# Design review: a minibinder against a PemK/MazF family toxin

The target was a type II toxin-antitoxin system PemK/MazF family toxin from an Actinomycetes bacterium.

Target sequence: MKRGEIWIAAGGMYAGKPRPVVIIQDDAFAELDSLTFFPLTTHDLNISALRVPIDVSTSTGASVTSFVEVDKISTLHRRQFSRKIGAVSTRDMRKIERAMLAFLGIGSPR

Starting binder: MSEEEMKKALEFLEKVKKLAEDAEKGKGKEKLAEGEEVDRVMISVITLALHLALDLYKATGDKKLKREHMKAIGKLLKAFIEAREEREAKQ

Structure prediction before any mutation:
Amino acid sequence: MKRGEIWIAAGGMYAGKPRPVVIIQDDAFAELDSLTFFPLTTHDLNISALRVPIDVSTSTGASVTSFVEVDKISTLHRRQFSRKIGAVSTRDMRKIERAMLAFLGIGSPR
Amino acid sequence: MSEEEMKKALEFLEKVKKLAEDAEKGKGKEKLAEGEEVDRVMISVITLALHLALDLYKATGDKKLKREHMKAIGKLLKAFIEAREEREAKQ
């Protein structure tokens, strides 16, 4: 599992049913028992700095737009990640990084 | 998360806070401009800090502490993104 890969994961607050996630864990920390990730959603939500559109290839080769849920950053044990389904581009990763900055800069007390 | 793991996480996040304070003052800007190896180190530090801050929040429920950690991480991320963009603009 590498940074920028899209996997199916389950468990925790934001991944109760199996769903796609983007791994943001640095590859130098591949030995940790858990990985940091953002969940993905296909729901057409309010487009904001906290929802980053990316294109995800399906198993049939079709492309589906998904949104990175930056405000739902979480960790899960590595055994809860079942299979790789894709990867984000460098350009999309940089969009995600900018959204992380917006999220972290908000500093919500909630 | 064990008591020992929480102690190590807090120690690391205190170092991140000091780095964030330095970044706000412009300290270490020359090192941030050095290139891709520094980018990899900064990505490593920022992502580990996020991981530990999230695990600490799961263990403690301390929302104020999480906010403080996330704020420091954001300052480092800002410095990193700005340095990388500045370097790439000169290429």

Every structure and outcome described here was predicted, and none was measured.

## Helix 3 at the target's D26 loop

Round 1 made T47S in the binder's helix 3, where threonine lay against target D26. Computed binding went up, and this design became the template, the base for further mutations. Serine kept the contact and added a hydrogen bond to the D26 backbone, while binder R40 gained a salt bridge with D26. Removing the methyl group may have let the hydroxyl approach the loop.

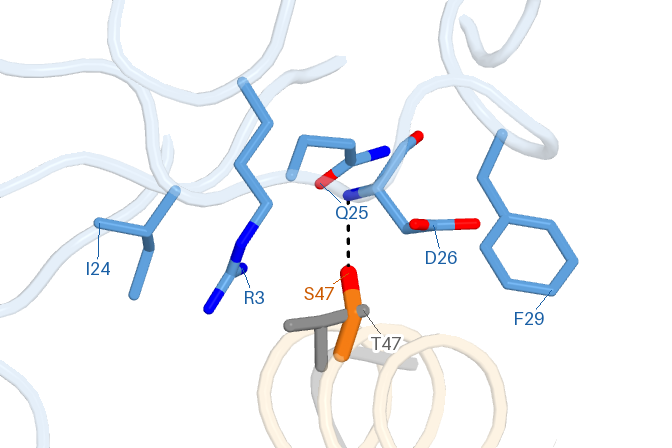
T47S near target Q25, D26 and F29, with the old side chain gray, the new one orange and target residues blue. Dashes in these pictures mark polar contacts in a single prediction; only those that persist from model to model count as bonds in the text.

Round 2 combined S44A+L65K. Binder S44 had hydrogen-bonded to target D26 and touched F29, while L65 had no lasting target contact. The pair outperformed the template in silico and was carried forward. Alanine kept only the F29 contact, K65 stayed off the target, and binder R40 lost its salt bridge. A small nonpolar group may suit the aromatic ring, although neither mutation was tested alone.

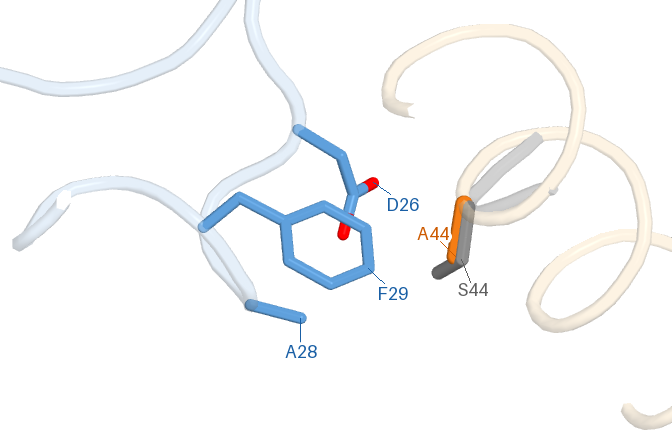
S44A beside target D26, A28 and F29.

## The periphery and the D26 loop

Round 3 introduced L19A+F80H in helices 1 and 4, at positions without steady target contacts. Computed binding went down, and the pair was dropped. Neither new residue reached the target, though binder H51 gained contact with target L35. The contacts did not explain the decline; losing hydrophobic bulk may have loosened the binder's fold.

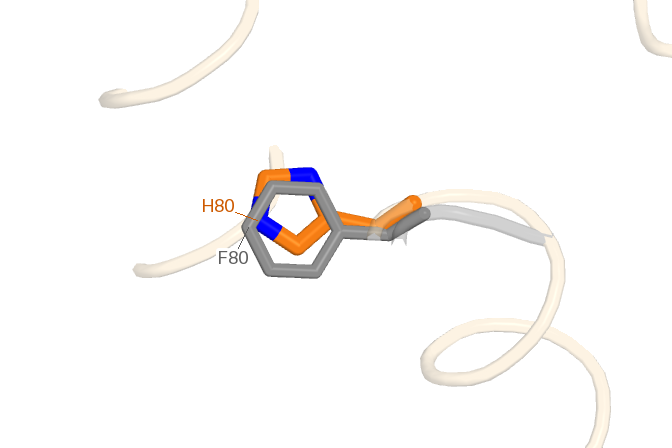
F80H, with no target residue near enough to show.

Round 4 tried S47Q+I73V. Binder S47 had bonded to the target's D26 backbone, and binder I73 had grazed target L104. The variant was far less likely to bind, by the model, and was discarded. It could not be placed reliably on the target, leaving its contacts unknown. Glutamine may have been too long for serine's niche, but I73V could also have contributed.

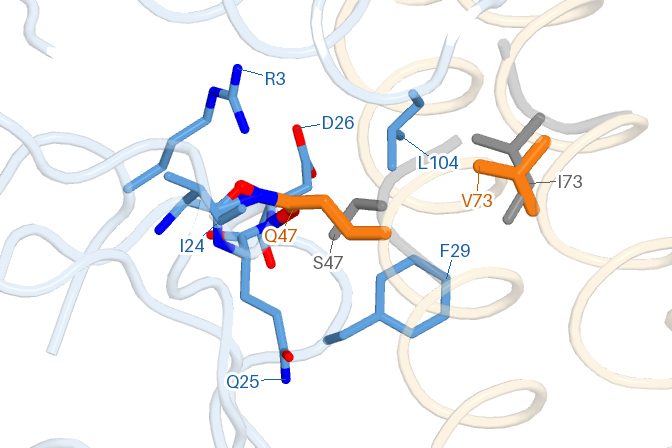
S47Q+I73V with target residues including D26, F29 and L104.

Round 5 made G35N in a binder loop that did not engage the target. It underperformed in silico and was not kept. Asparagine made no lasting contact either, but binder A44 gained contact with target D26, and binder D55 lost a hydrogen bond to target S34. The loop may have needed glycine's backbone freedom.

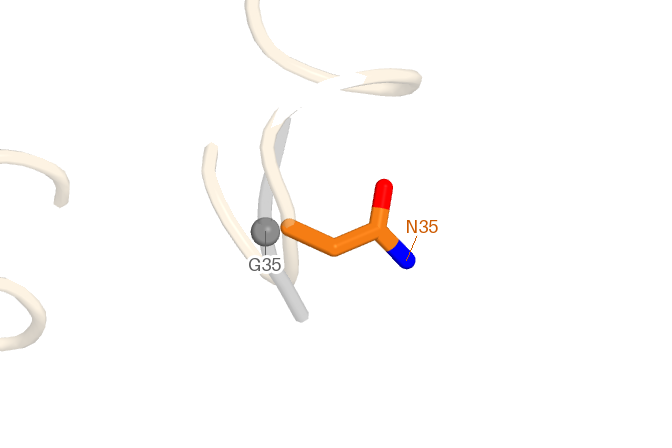
G35N, with no target residue within drawing range.

Round 6 paired A44L+R67S, at binder positions that had touched target F29 and S108, respectively. Computed binding went down sharply, so the template stood. Leucine met both D26 and F29, while S67 lost touch with the target. Crowding at the loop, loss of the arginine, or both could have been responsible.

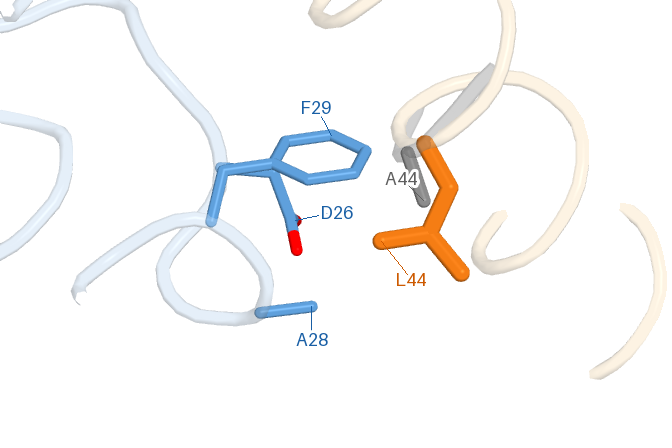
A44L next to target D26, A28 and F29.

Round 7 placed A59E in helix 3, where alanine had no regular partner on the target. Computed binding held about level, and the template was retained. Glutamate also found no partner, which probably explained why its charge mattered little.

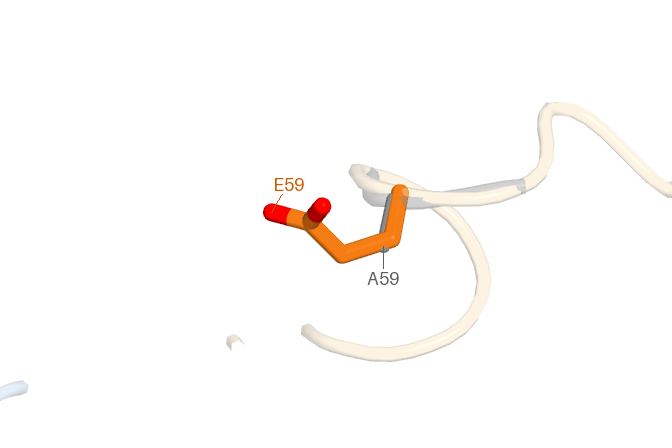
A59E, with no target residue close enough to appear.

## The target's C-terminal region and strands

Round 8 brought R67N+G74Q to helix 4. Binder R67 had rested against target S108, and G74 had lightly touched target L101 and L104. The pair underperformed by a wide margin in silico and was set aside. N67 only brushed S108, Q74 pressed against L101, L104 and G105, and binder I81 lost its contact with L101. Glutamine may have wedged the helices apart, though its effect was not separated from that of R67N.

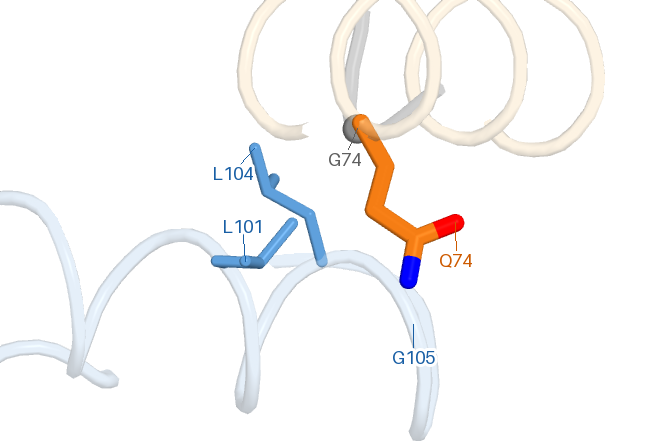
G74Q facing target L101, L104 and G105.

Round 9 tested D55E+K63R. Binder D55 had hydrogen-bonded to target S34 and T75, whereas K63 had no persistent contact. The variant was more likely to bind, by the model, and became the template. Glutamate kept the bonds to both strand residues, and R63 reached target R110. The longer acid may have improved the bonding geometry, or the arginine may have helped.

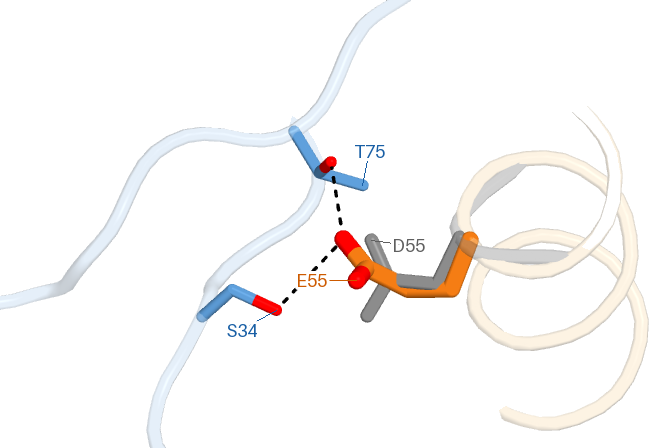
D55E with target S34 and T75.

## The face of helix 3, from target F29 to T75

Round 10 made L48K, replacing a leucine that lay against target F29. Computed binding went down steeply, and leucine stayed. Lysine still touched F29, binder I43 gained contact with target D26, and binder R63 parted from target R110. The likely cost was putting a charge where a hydrophobic side chain had covered the ring.

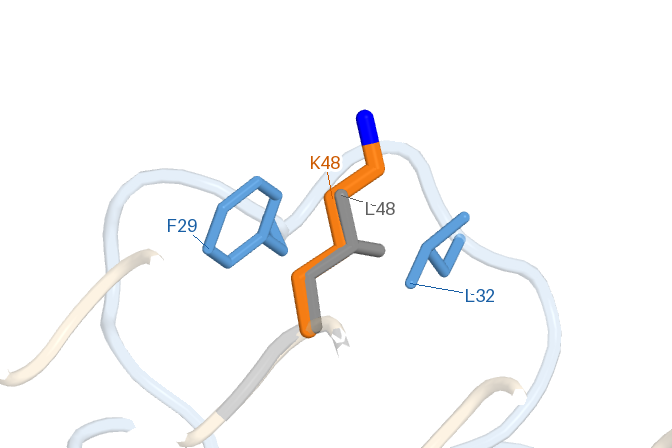
L48K beside target F29 and L32.

Round 11 combined L50I+E55I. Binder L50 had nestled against target I73 and L104, and E55 had hydrogen-bonded to target S34 and T75. By the model, the variant was much less likely to bind, and it was dropped. I50 only skimmed target T36, I73 and M100, I55 touched T75 without hydrogen bonds, and binder R63 lost target R110. Looser hydrophobic packing and the missing polar bonds could each have mattered.

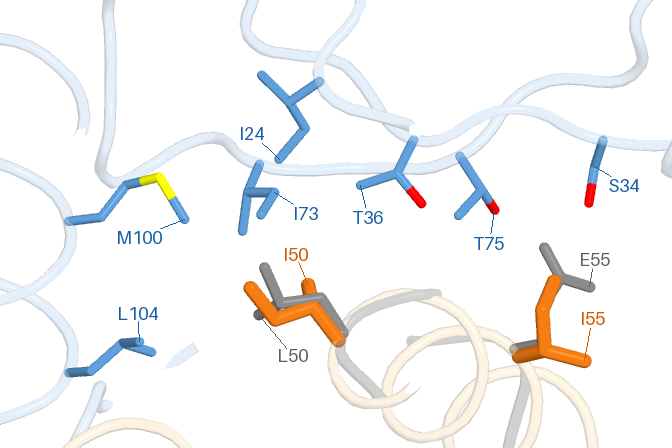
L50I+E55I among target S34, T36, I73, T75, M100 and L104.

Round 12 introduced A44Y+L48Y, where both binder residues had contacted target F29. The pair heavily underperformed the template in silico and was not adopted. Both tyrosines touched F29, with Y44 also reaching target D26 and Y48 target L32, while binder R63 lost target R110. The rings were probably too bulky for this patch despite their wider reach.

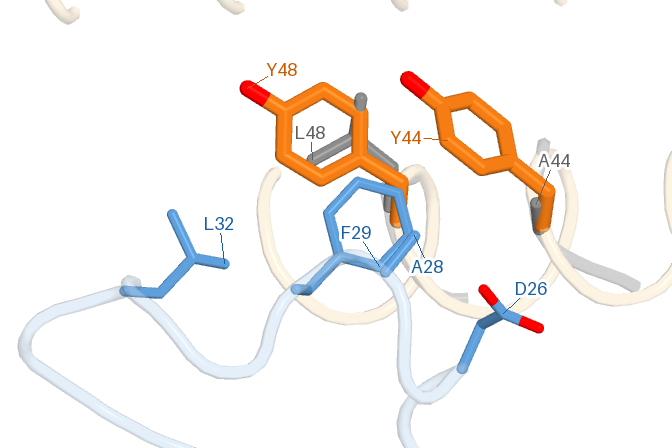
A44Y+L48Y around target D26, A28, F29 and L32.

Round 13 tried A44N alone, again replacing the alanine beside target F29. Computed binding went down, so alanine remained. Asparagine preserved that contact, but binder E55 lost its hydrogen bond to target S34 and binder R63 left target R110. A larger, polar group here may have shifted the binder's seating.

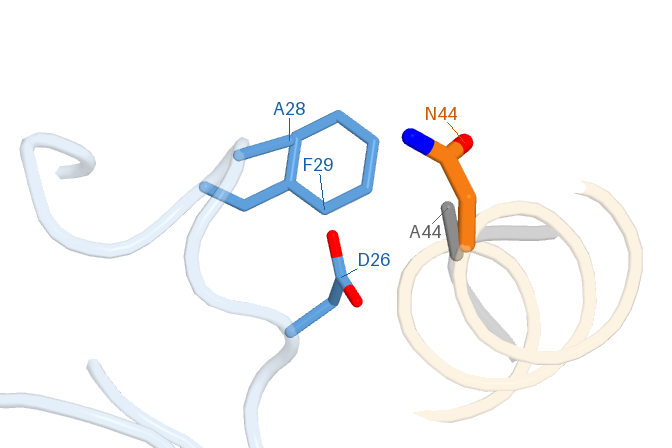
A44N near target D26, A28 and F29.

## Helix 4 and the end of helix 3

Round 14 made K66Q+E85L. Binder K66 had made glancing contact with target S108 and R110, and E85 had formed a salt bridge with target R98. The variant was far less likely to bind, by the model, and was discarded. No dependable bound arrangement emerged. Leucine cannot form the salt bridge, which was a plausible cause, but K66Q was not ruled out.

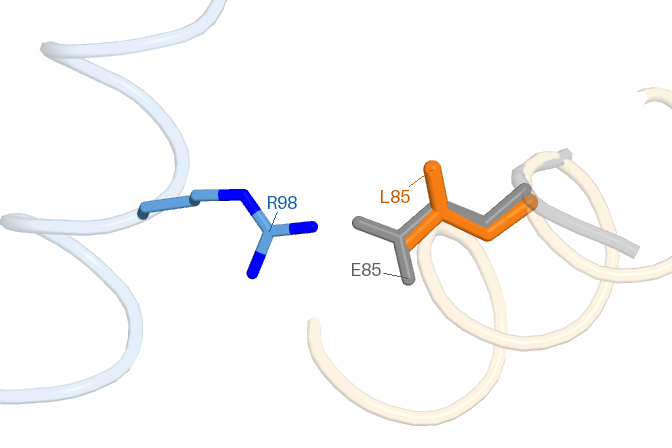
E85L near target R98, with the variant overlaid on the template's pose.

Round 15 tested K58Y, where lysine had hydrogen-bonded to the backbone and side chain of target T75. It performed about as well as the template in silico and was not carried forward. Tyrosine leaned against T75 instead, and binder R63 lost target R110. Ring packing may have compensated for the lost bonds.

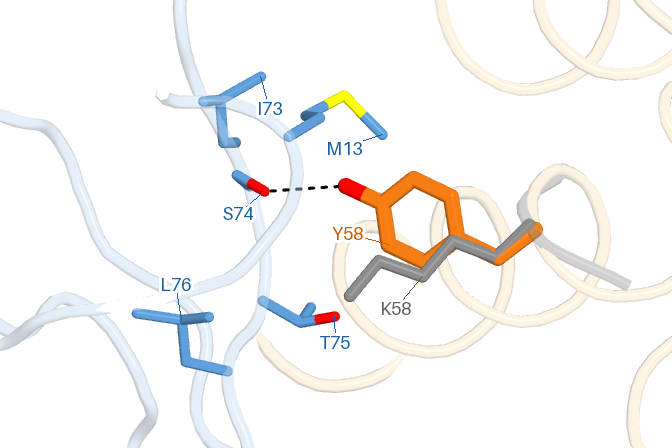
K58Y with target M13, I73, S74, T75 and L76.

Round 16 introduced M70Y, where methionine had touched target L104 and S108. Computed binding was essentially unchanged, and the template stayed. Tyrosine kept L104 and exchanged S108 for target F103 and G107, suggesting room for different large side chains.

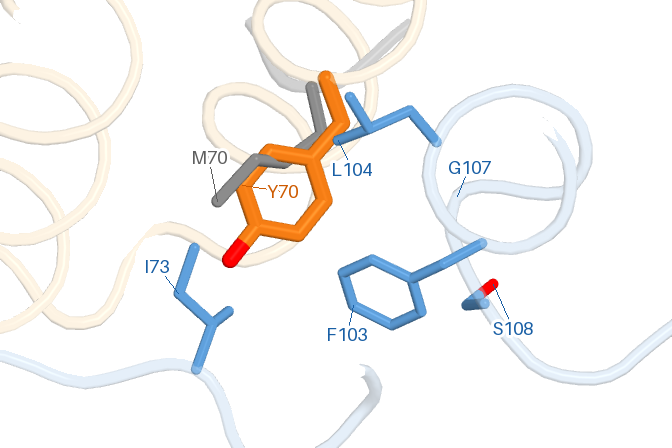
M70Y among target I73, F103, L104, G107 and S108.

Round 17 made R67K, at an arginine that only grazed target S108 in this template. The variant was about equally likely to bind, by the model, and was not adopted. Lysine brushed S108 in the same way, while binder A44 lost contact with target F29. Keeping a long, positive side chain probably made the swap tolerable.

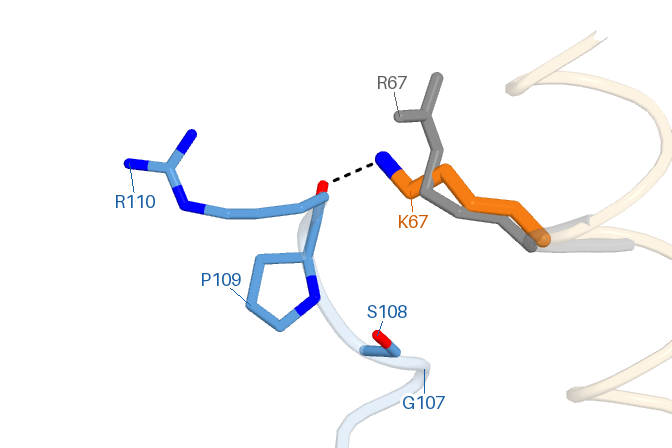
R67K alongside target G107, S108, P109 and R110.

## The interface as a whole

The best design was the template from round 9, carrying S44A+T47S+D55E+K63R+L65K. It far outperformed the starting binder in silico, and its interface was predicted with confidence.

Final binder: MSEEEMKKALEFLEKVKKLAEDAEKGKGKEKLAEGEEVDRVMIAVISLALHLALELYKATGDRKKKREHMKAIGKLLKAFIEAREEREAKQ

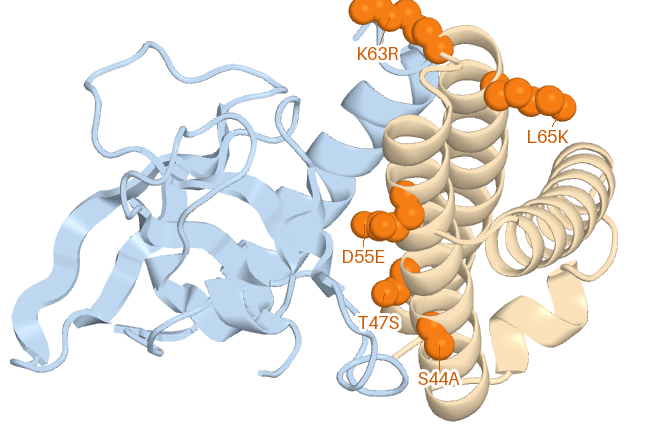
The final complex, with the target pale blue, the binder pale orange and side chains that differ from the start as orange spheres.

On binder helix 3, the predictions favored small residues at the target's D26 loop: alanine at 44 against F29, and serine at 47 bonding to the backbone. Leucines at binder 48, 50 and 54 covered the hydrophobic target residues F29, I73 and L104. Polar groups supplied the hydrogen bonds, from binder H51 to target Q25 and T36, and from binder E55 to target S34 and T75. Binder position 58 accepted lysine or tyrosine.

On helix 4, the favored design set methionine at 70 against target L104, with tyrosine tolerated, and hydrophobic L77 and I81 around target L101. Binder R84, E85 and E88 paired with the opposite charges of target E97, R98 and R94. Binder H51, L54, L77, I81, R84 and E88 were never mutated, so their roles rested on modelled contacts alone.

The predictions argued against larger side chains at binder position 44, lysine at 48 and asparagine in place of G35. With less certainty, because the mutations came in pairs, they also disfavored bulk at 47 or 74, isoleucine at 50, hydrophobic replacements for the acids at 55 and 85, and removal of the positive charge at 67.